Interviewer: The target is bacterial phosphoheptose isomerase: MLEYFKKCVDESCVVKKESFESNRENLQKAAELIVETLRRGKKLLVFGNGGSASDAQHFVAEFVVRLKLERRAYPAIALNTDTAILTSCGNDYGYDRVFSRQVEALACEGDTIIAISTSGNSPNVLLAIEEARRKKAHVMGLTGESGGKLADKCDILIGAKSKETMRIQETHIMFLHVLADIVERTLEGEKI

The starting design is a 63-residue minibinder: HSPEQAAIEERGYELLDEARDIARRARRVARDPDGDPEEAKRLFRRNNAVFWRGLSLLKEAYQ

This is the structural model for those sequences.
Amino acid sequence: MLEYFKKCVDESCVVKKESFESNRENLQKAAELIVETLRRGKKLLVFGNGGSASDAQHFVAEFVVRLKLERRAYPAIALNTDTAILTSCGNDYGYDRVFSRQVEALACEGDTIIAISTSGNSPNVLLAIEEARRKKAHVMGLTGESGGKLADKCDILIGAKSKETMRIQETHIMFLHVLADIVERTLEGEKI
Amino acid sequence: HSPEQAAIEERGYELLDEARDIARRARRVARDPDGDPEEAKRLFRRNNAVFWRGLSLLKEAYQ
């Protein structure tokens, strides 16, 4: 039992390190794109399914409320939180449309969407990305090692170096926290 | 936006779209078992250059 805990801790550390090294340029691009999106008065739209839905709303809260600094609210919306939208859209148009319908209503040119899908193949994520491209929003994707269909559709792709959903999501939330920290400090003129 | 700022912004978006297409091509070459690894590296370097230029224009346009 405790050996399995240690094995998983050690695996998580390896995956985080390898994922950083393989995504160095894209992590820098992601931070700078988010900074410029918010500087230009544009907003973030963030979404995913399951544990990635939790990651999406967690990330949004760091912008709307704060991470560490006392500062103005930054505009961000999680698309997985409004149960009236999710249930009525799911009933009327199918669950594949639950994010793309909201992108249609809410995204503007120059906004950034952040699509989180460990497989990279979730249909509702892929349809939302297509709608974001039509709206001329920027697309950032967080995914796993293969990237799936998502890999060919993003402006910036961050692929965790694992096929294990648990290791991928551990890596995603760590990177999302670091991104929020960097973005907040940069916008507020603080040292990193 | 002034007309000059709008033109700079439009060029910035065009460069970011080009960067995405270069990255797509680079990933296709890198995944091809018969693909040339040096071509993939060259395309990723070009993607980086075009991306940062596009973002720089967006920064300039928003003064």

How does it sit?

Designer: Two helices lie against the target. On the first, Tyr13 reaches target Arg40, while Arg20, Arg24 and Arg27 meet the target's stretch from Ala151 to Asp155. The second follows a target helix from Gln28 to Arg40, laying Phe51, Trp52 and Leu55 along it. Every structure and binding effect here is a computed estimate, with no measurement behind it. Each candidate is compared with the parent, the best design so far.

Interviewer: The first candidate carries F51E and L55Y. Phe51 rests on target Lys29 and Ile156, and Leu55 on target Glu32, Leu33 and Glu36. True or false: the pair weakens predicted binding.

Designer: True, and greatly. No reliable pose emerges. Charge replacing a greasy ring could be costly, as could crowding from tyrosine, but their effects can't be separated.

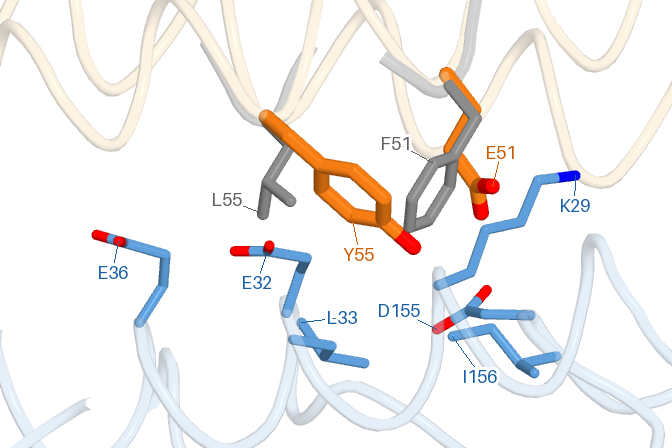
F51E and L55Y, overlaid on the parent's pose near target Lys29, Leu33 and Ile156, with old side chains gray, new ones orange and target residues blue. In every panel, a dashed line is a polar contact in that particular model; only those that persist from model to model count as bonds in the text.

Interviewer: Suppose the parent acquires I8L and D17E, at positions without lasting target contacts. Which way would binding move?

Designer: Probably nowhere. Neither new side chain engages the target, so these conservative mutations presumably have little to alter. The parent stays.

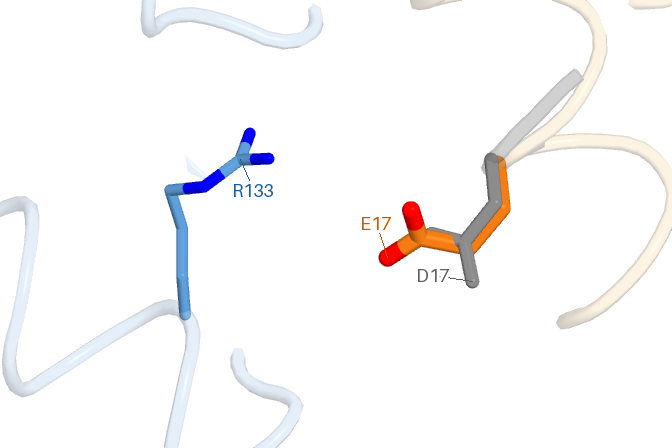
D17E with target Arg133.

Interviewer: Lys59 lies against target Glu36. If the binder carried K59E, would binding strengthen?

Designer: No, it is predicted to weaken sharply, and the binder's placement becomes uncertain. The likely cause is repulsion, since the mutation puts a negative charge beside target Glu36 and Glu32.

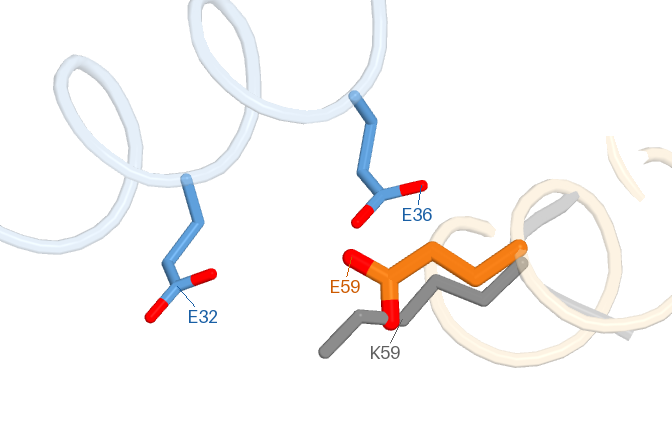
K59E, overlaid on the parent's pose near target Glu32 and Glu36.

Interviewer: Arg27 hydrogen-bonds to the backbone of target Ala151. Tyr62 does likewise with target Arg39, and leans on it and Arg40. Is the version with R27K and Y62V a better binder?

Designer: No, a poorer one in the prediction, with no dependable pose. Both mutations shorten side chains that reach the target's backbone, so either could contribute.

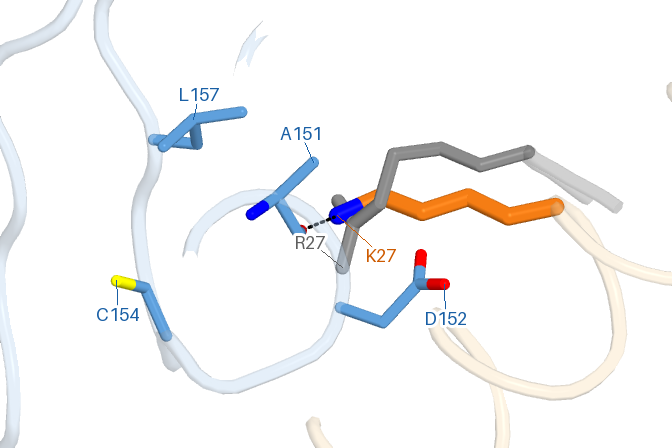
R27K with target Ala151, Asp152, Cys154 and Leu157.

Interviewer: Asn48 hydrogen-bonds to target Lys29. What is the expected outcome of N48D?

Designer: Probably much diminished binding, and the complex no longer settles convincingly. Aspartate might seem a natural partner for lysine, but target Glu25 is also nearby. A neutral amide may serve the lysine without repelling the glutamate.

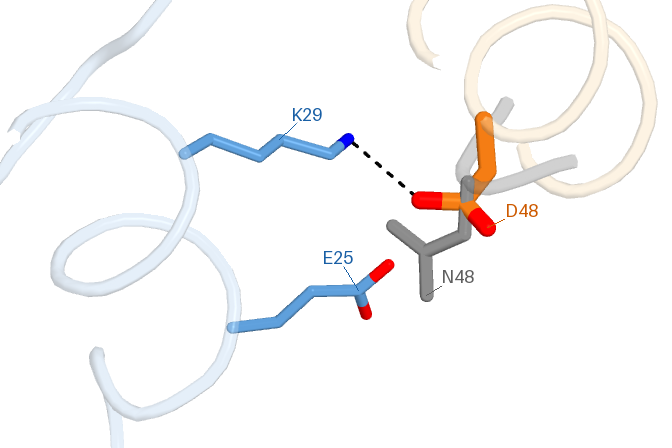
N48D with target Glu25 and Lys29.

Interviewer: Arg20 touches target Cys154 and forms a salt bridge with Asp155, though it sits near the target's like-charged Arg133. Phe51 covers target Lys29 and Ile156. True or false: R20M with F51E weakens predicted binding.

Designer: True, by a wide margin, leaving no trustworthy pose. Both candidates containing F51E fare badly, which casts suspicion on losing the ring, although neither tests that mutation alone.

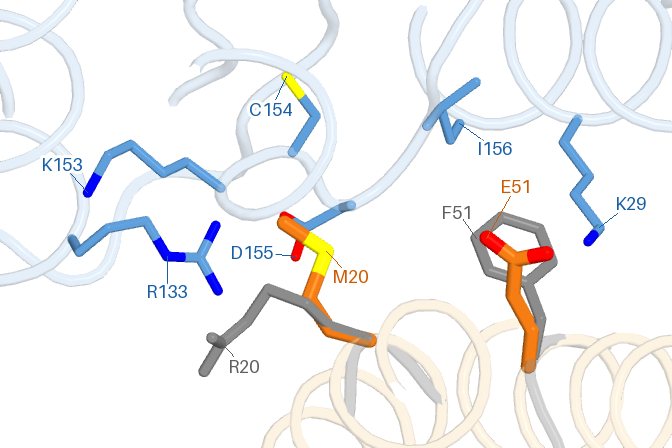
R20M and F51E, overlaid on the parent's pose near target Lys29, Arg133, Asp155 and Ile156.

Interviewer: Glu9 only grazes target Arg40. If the parent gains E9Y, where does binding go?

Designer: It most likely stays flat. Tyr9 settles against target Glu109 and hydrogen-bonds to the backbone of Gly110, and binder Glu10 pairs with target Lys136. But Tyr13 loses its hold on target Arg40, Glu109 and Gly110. Gains and losses appear to cancel, and the mutation isn't kept.

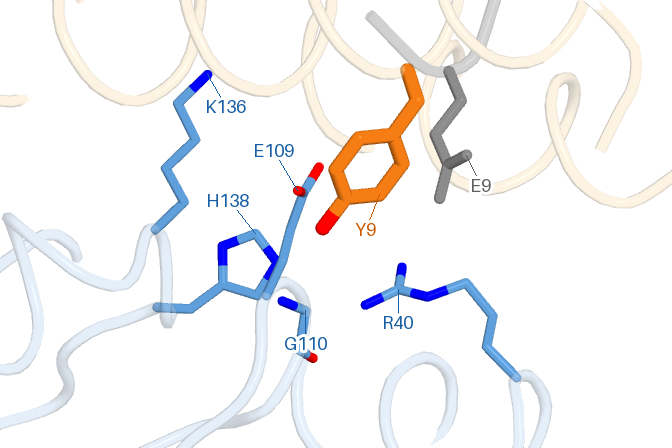
E9Y with target Arg40, Glu109, Gly110 and Lys136.

Interviewer: Asp17 has no persistent partner on the target. Would D17A strengthen binding?

Designer: No, predicted binding stays about the same. Alanine finds no partner either, so neither charge nor length seems important here. The parent is unchanged.

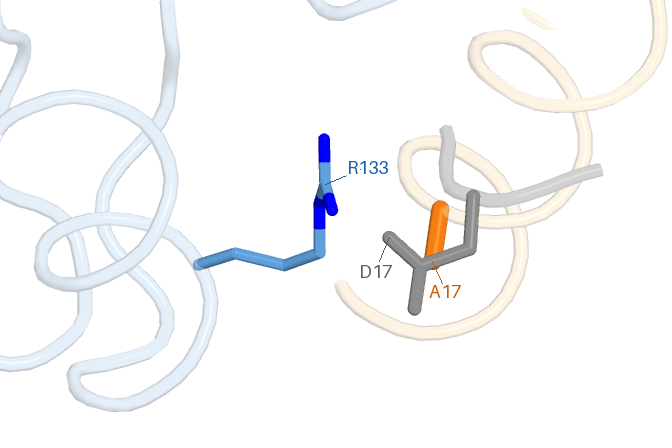
D17A with target Arg133.

Interviewer: Trp52 spreads across target Gln28, Lys29 and Glu32. Does the W52N version outdo the parent?

Designer: No, it is modelled as a poorer binder, without a well-defined pose. Even polar residues like these have hydrocarbon stems that a broad ring can cover. Asparagine is probably too small and polar for that job.

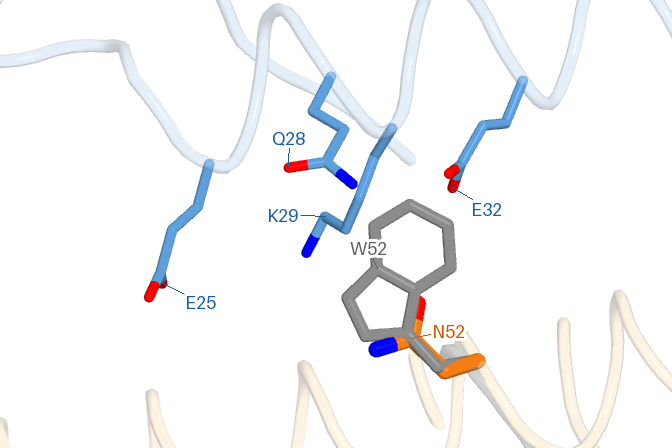
W52N with target Gln28, Lys29 and Glu32.

Interviewer: What should we expect from R27K alone, at the arginine that bonds to the backbone of target Ala151?

Designer: Probably diminished binding, with the pose in doubt. Lysine preserves the charge, so arginine's reach and its flat, hydrogen-bonding guanidinium group seem to matter. This mutation could also account for the earlier loss with Y62V, leaving valine's effect unknown.

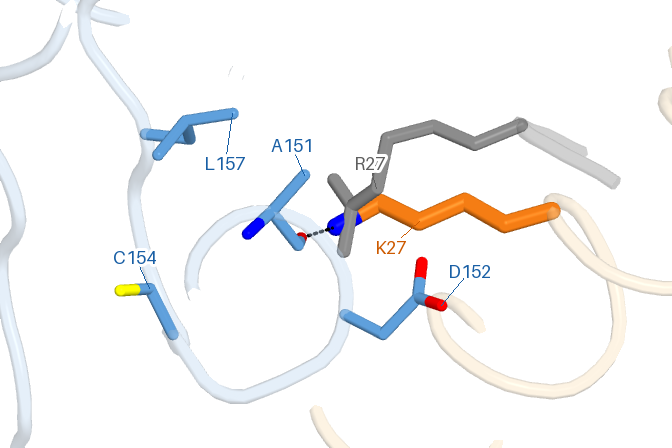
R27K with target Ala151, Asp152, Cys154 and Leu157.

Interviewer: Tyr13 hydrogen-bonds to target Arg40 and nestles against Glu109, Gly110 and His138. True or false: Y13E weakens predicted binding.

Designer: False, predicted binding becomes far stronger. Glu13 forms a salt bridge with target Arg40 and a hydrogen bond with His138, although binder Tyr62 lets go of target Arg39. A carboxylate apparently suits this arginine and histidine better than a bulky ring does. This becomes the parent.

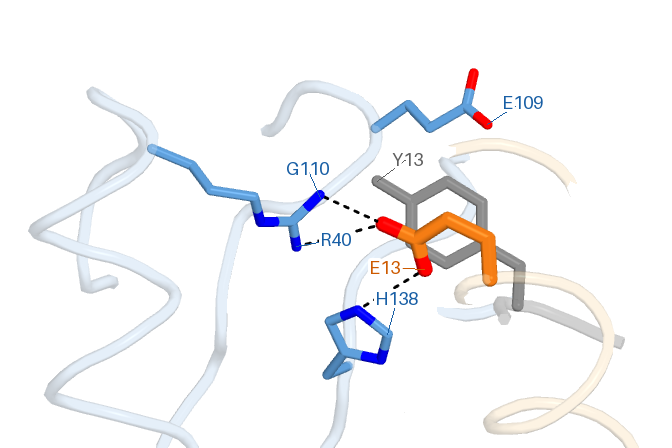
Y13E with target Arg40, Glu109, Gly110 and His138.

Interviewer: In this parent, Glu9 forms a salt bridge with target Arg40. Arg24 touches target Asp152 and bonds to its backbone, close to the target's positive Arg133. Which way would E9Y with R24I move binding?

Designer: Upward, most likely. Tyr9 rests on target Arg40, and Ile24 on target Asp152 and Lys153. Binder Arg27 gains a bond to the backbone of target Asp155, and Tyr62 recovers target Arg39, while Arg20 loses its salt bridge. Relieving repulsion near Arg133 may help, but this candidate can't apportion credit. Both mutations carry forward.

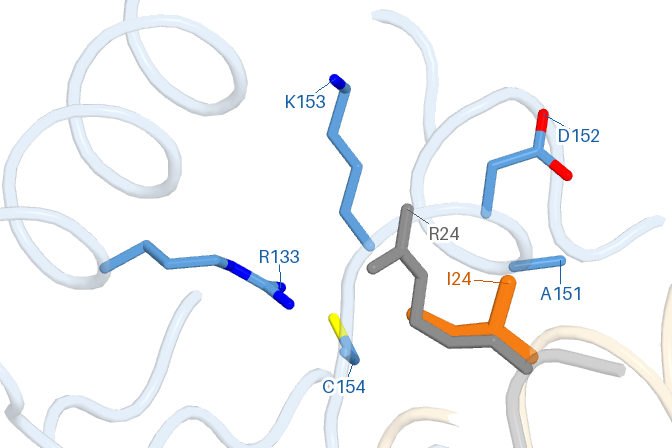
R24I with target Arg133, Asp152 and Lys153.

Interviewer: Arg27 now bonds to the backbones of target Ala151, Cys154 and Asp155, and touches Leu157. Would R27Y strengthen binding?

Designer: No, predicted binding drops steeply, and no credible pose remains. A single hydroxyl probably can't replace a guanidinium that donates hydrogen bonds to several backbone oxygens. That fits the result with lysine too.

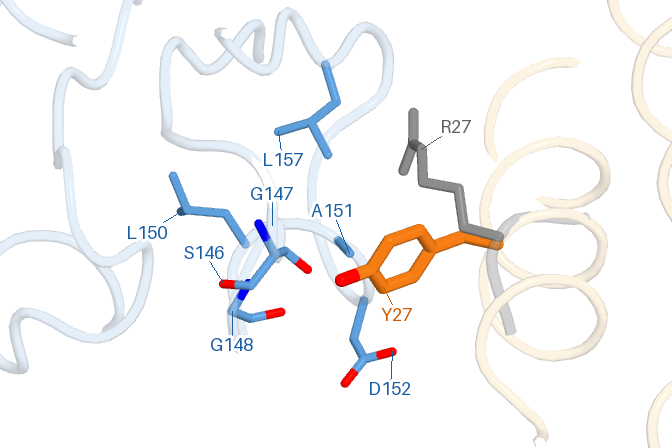
R27Y, overlaid on the parent's pose near target Ala151, Asp152 and Leu157.

Interviewer: Tyr62 lies on target Arg39 and Arg40, bonding to the backbone of Arg39. Is the Y62R version a better binder?

Designer: Yes, according to the prediction. Arg62 still lies along both arginines and adds a salt bridge to target Glu36, which seemingly outweighs the like charge of Arg39. Binder Leu58 gains a backbone hydrogen bond with target Arg40, while Lys59 leaves target Glu36 and Leu55 leaves target Leu33. This is the new parent.

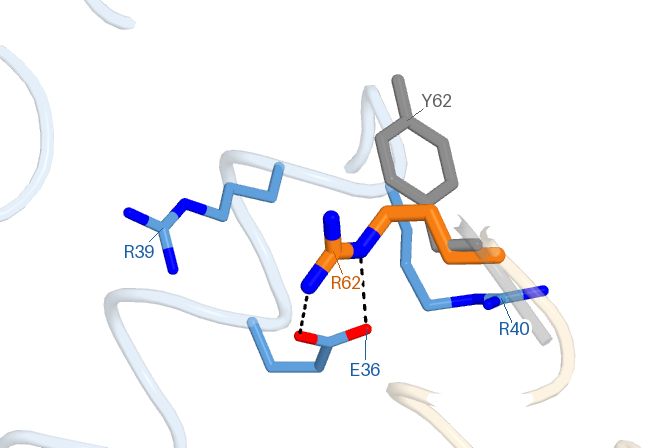
Y62R with target Glu36, Arg39 and Arg40.

Interviewer: Arg28 has a salt bridge to target Asp152. Asn48 touches target Glu25 and hydrogen-bonds to Lys29. What is the expected outcome of R28F with N48I?

Designer: Probably much weaker binding, with no clear docking position. Each mutation takes a polar partner away from a charged target residue. Either could be responsible, though N48D has already shown position 48 to be sensitive.

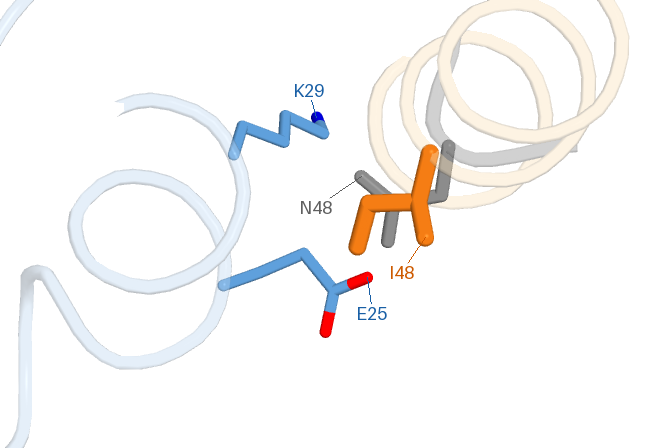
N48I, overlaid on the parent's pose near target Glu25 and Lys29.

Interviewer: Tyr9 leans on target Arg40, and Lys59 now pairs with target Glu32. True or false: Y9E with K59R weakens predicted binding.

Designer: False, it barely shifts. Arg59 bridges to both target Glu32 and Glu36, and Glu9 and Glu13 both pair with target Arg40, while Leu58 loses its backbone bond. Extra salt bridges may bring little because water competes for exposed charges. The parent stands.

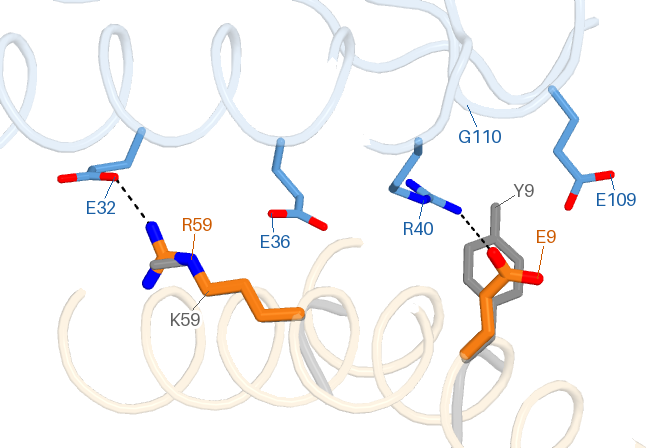
K59R and Y9E with target Glu32, Glu36 and Arg40.

Interviewer: Ile24 sits against target Asp152 and Lys153. Suppose the parent reverts through I24R. Which way does binding go?

Designer: Downward, most likely. Arg24 touches only target Asp152. Binder Arg27 loses its bonds to target Cys154 and Asp155, and binder Leu16 slips off target His138. This isolates a benefit from isoleucine, perhaps because a compact, neutral side chain lets Arg27 seat fully. Ile24 stays.

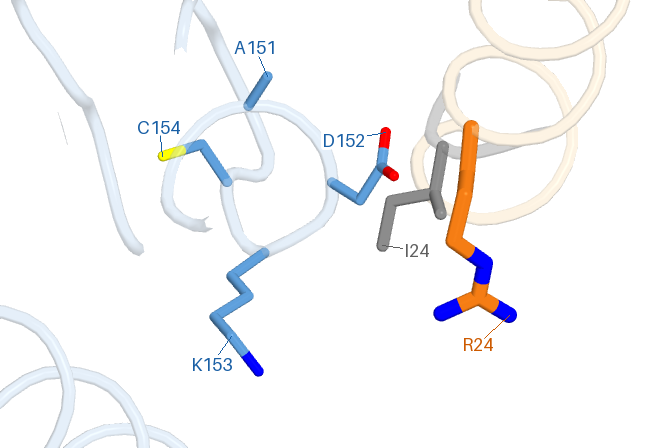
I24R with target Ala151, Asp152, Lys153 and Cys154.

Interviewer: And if the binder carried only Y9E, replacing the ring that rests on target Arg40, would binding strengthen?

Designer: No, computed binding stays about level. Glu9 and Glu13 form salt bridges with target Arg40, and Leu58 trades its backbone bond there for simple packing. Either residue seems acceptable at position 9, which points to R24I as the useful half of the earlier pair. The parent keeps Tyr9.

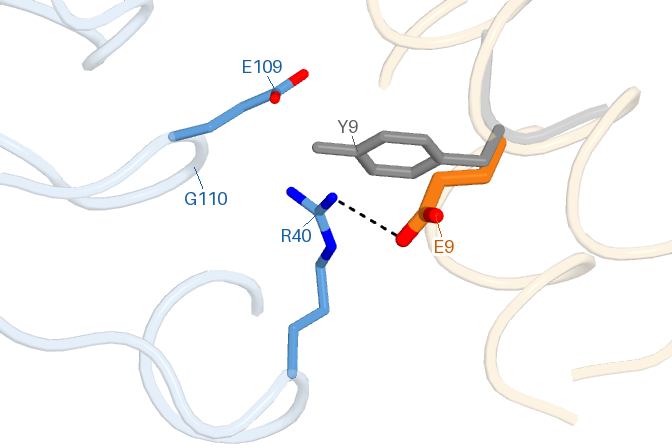
Y9E with target Arg40, Glu109 and Gly110.

Interviewer: Which design comes out best overall?

Designer: The one carrying E9Y, Y13E, R24I and Y62R: HSPEQAAIYERGEELLDEARDIAIRARRVARDPDGDPEEAKRLFRRNNAVFWRGLSLLKEARQ

Its predicted binding is far better than the starting design's, and its interface is modelled with confidence.

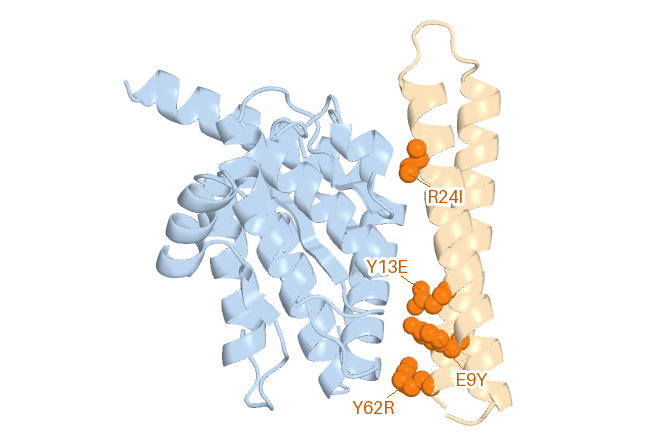
The final complex, with the target pale blue, the binder pale orange and side chains that differ from the start as orange spheres.

Interviewer: So what does this target want from a binder?

Designer: On the first helix, the predictions favor glutamate at 13, which bonds to target His138 and, in some designs, pairs with Arg40. They favor arginine at 27 to grip the target's backbone around Ala151 to Asp155, and isoleucine over arginine beside it at 24. Positions 9 and 17 look tolerant of the changes tried.

On the second helix, they favor a neutral amide at 48 for target Lys29 and a broad aromatic ring at 52. Keeping Phe51 and Leu55 looks prudent, though that evidence comes from paired mutations. Positive side chains at 59 and 62 suit target Glu32 and Glu36.

The predictions argue against acids at 48 or 59, a small polar residue at 52, and lysine or tyrosine at 27. They also caution that additional salt bridges need not mean stronger binding.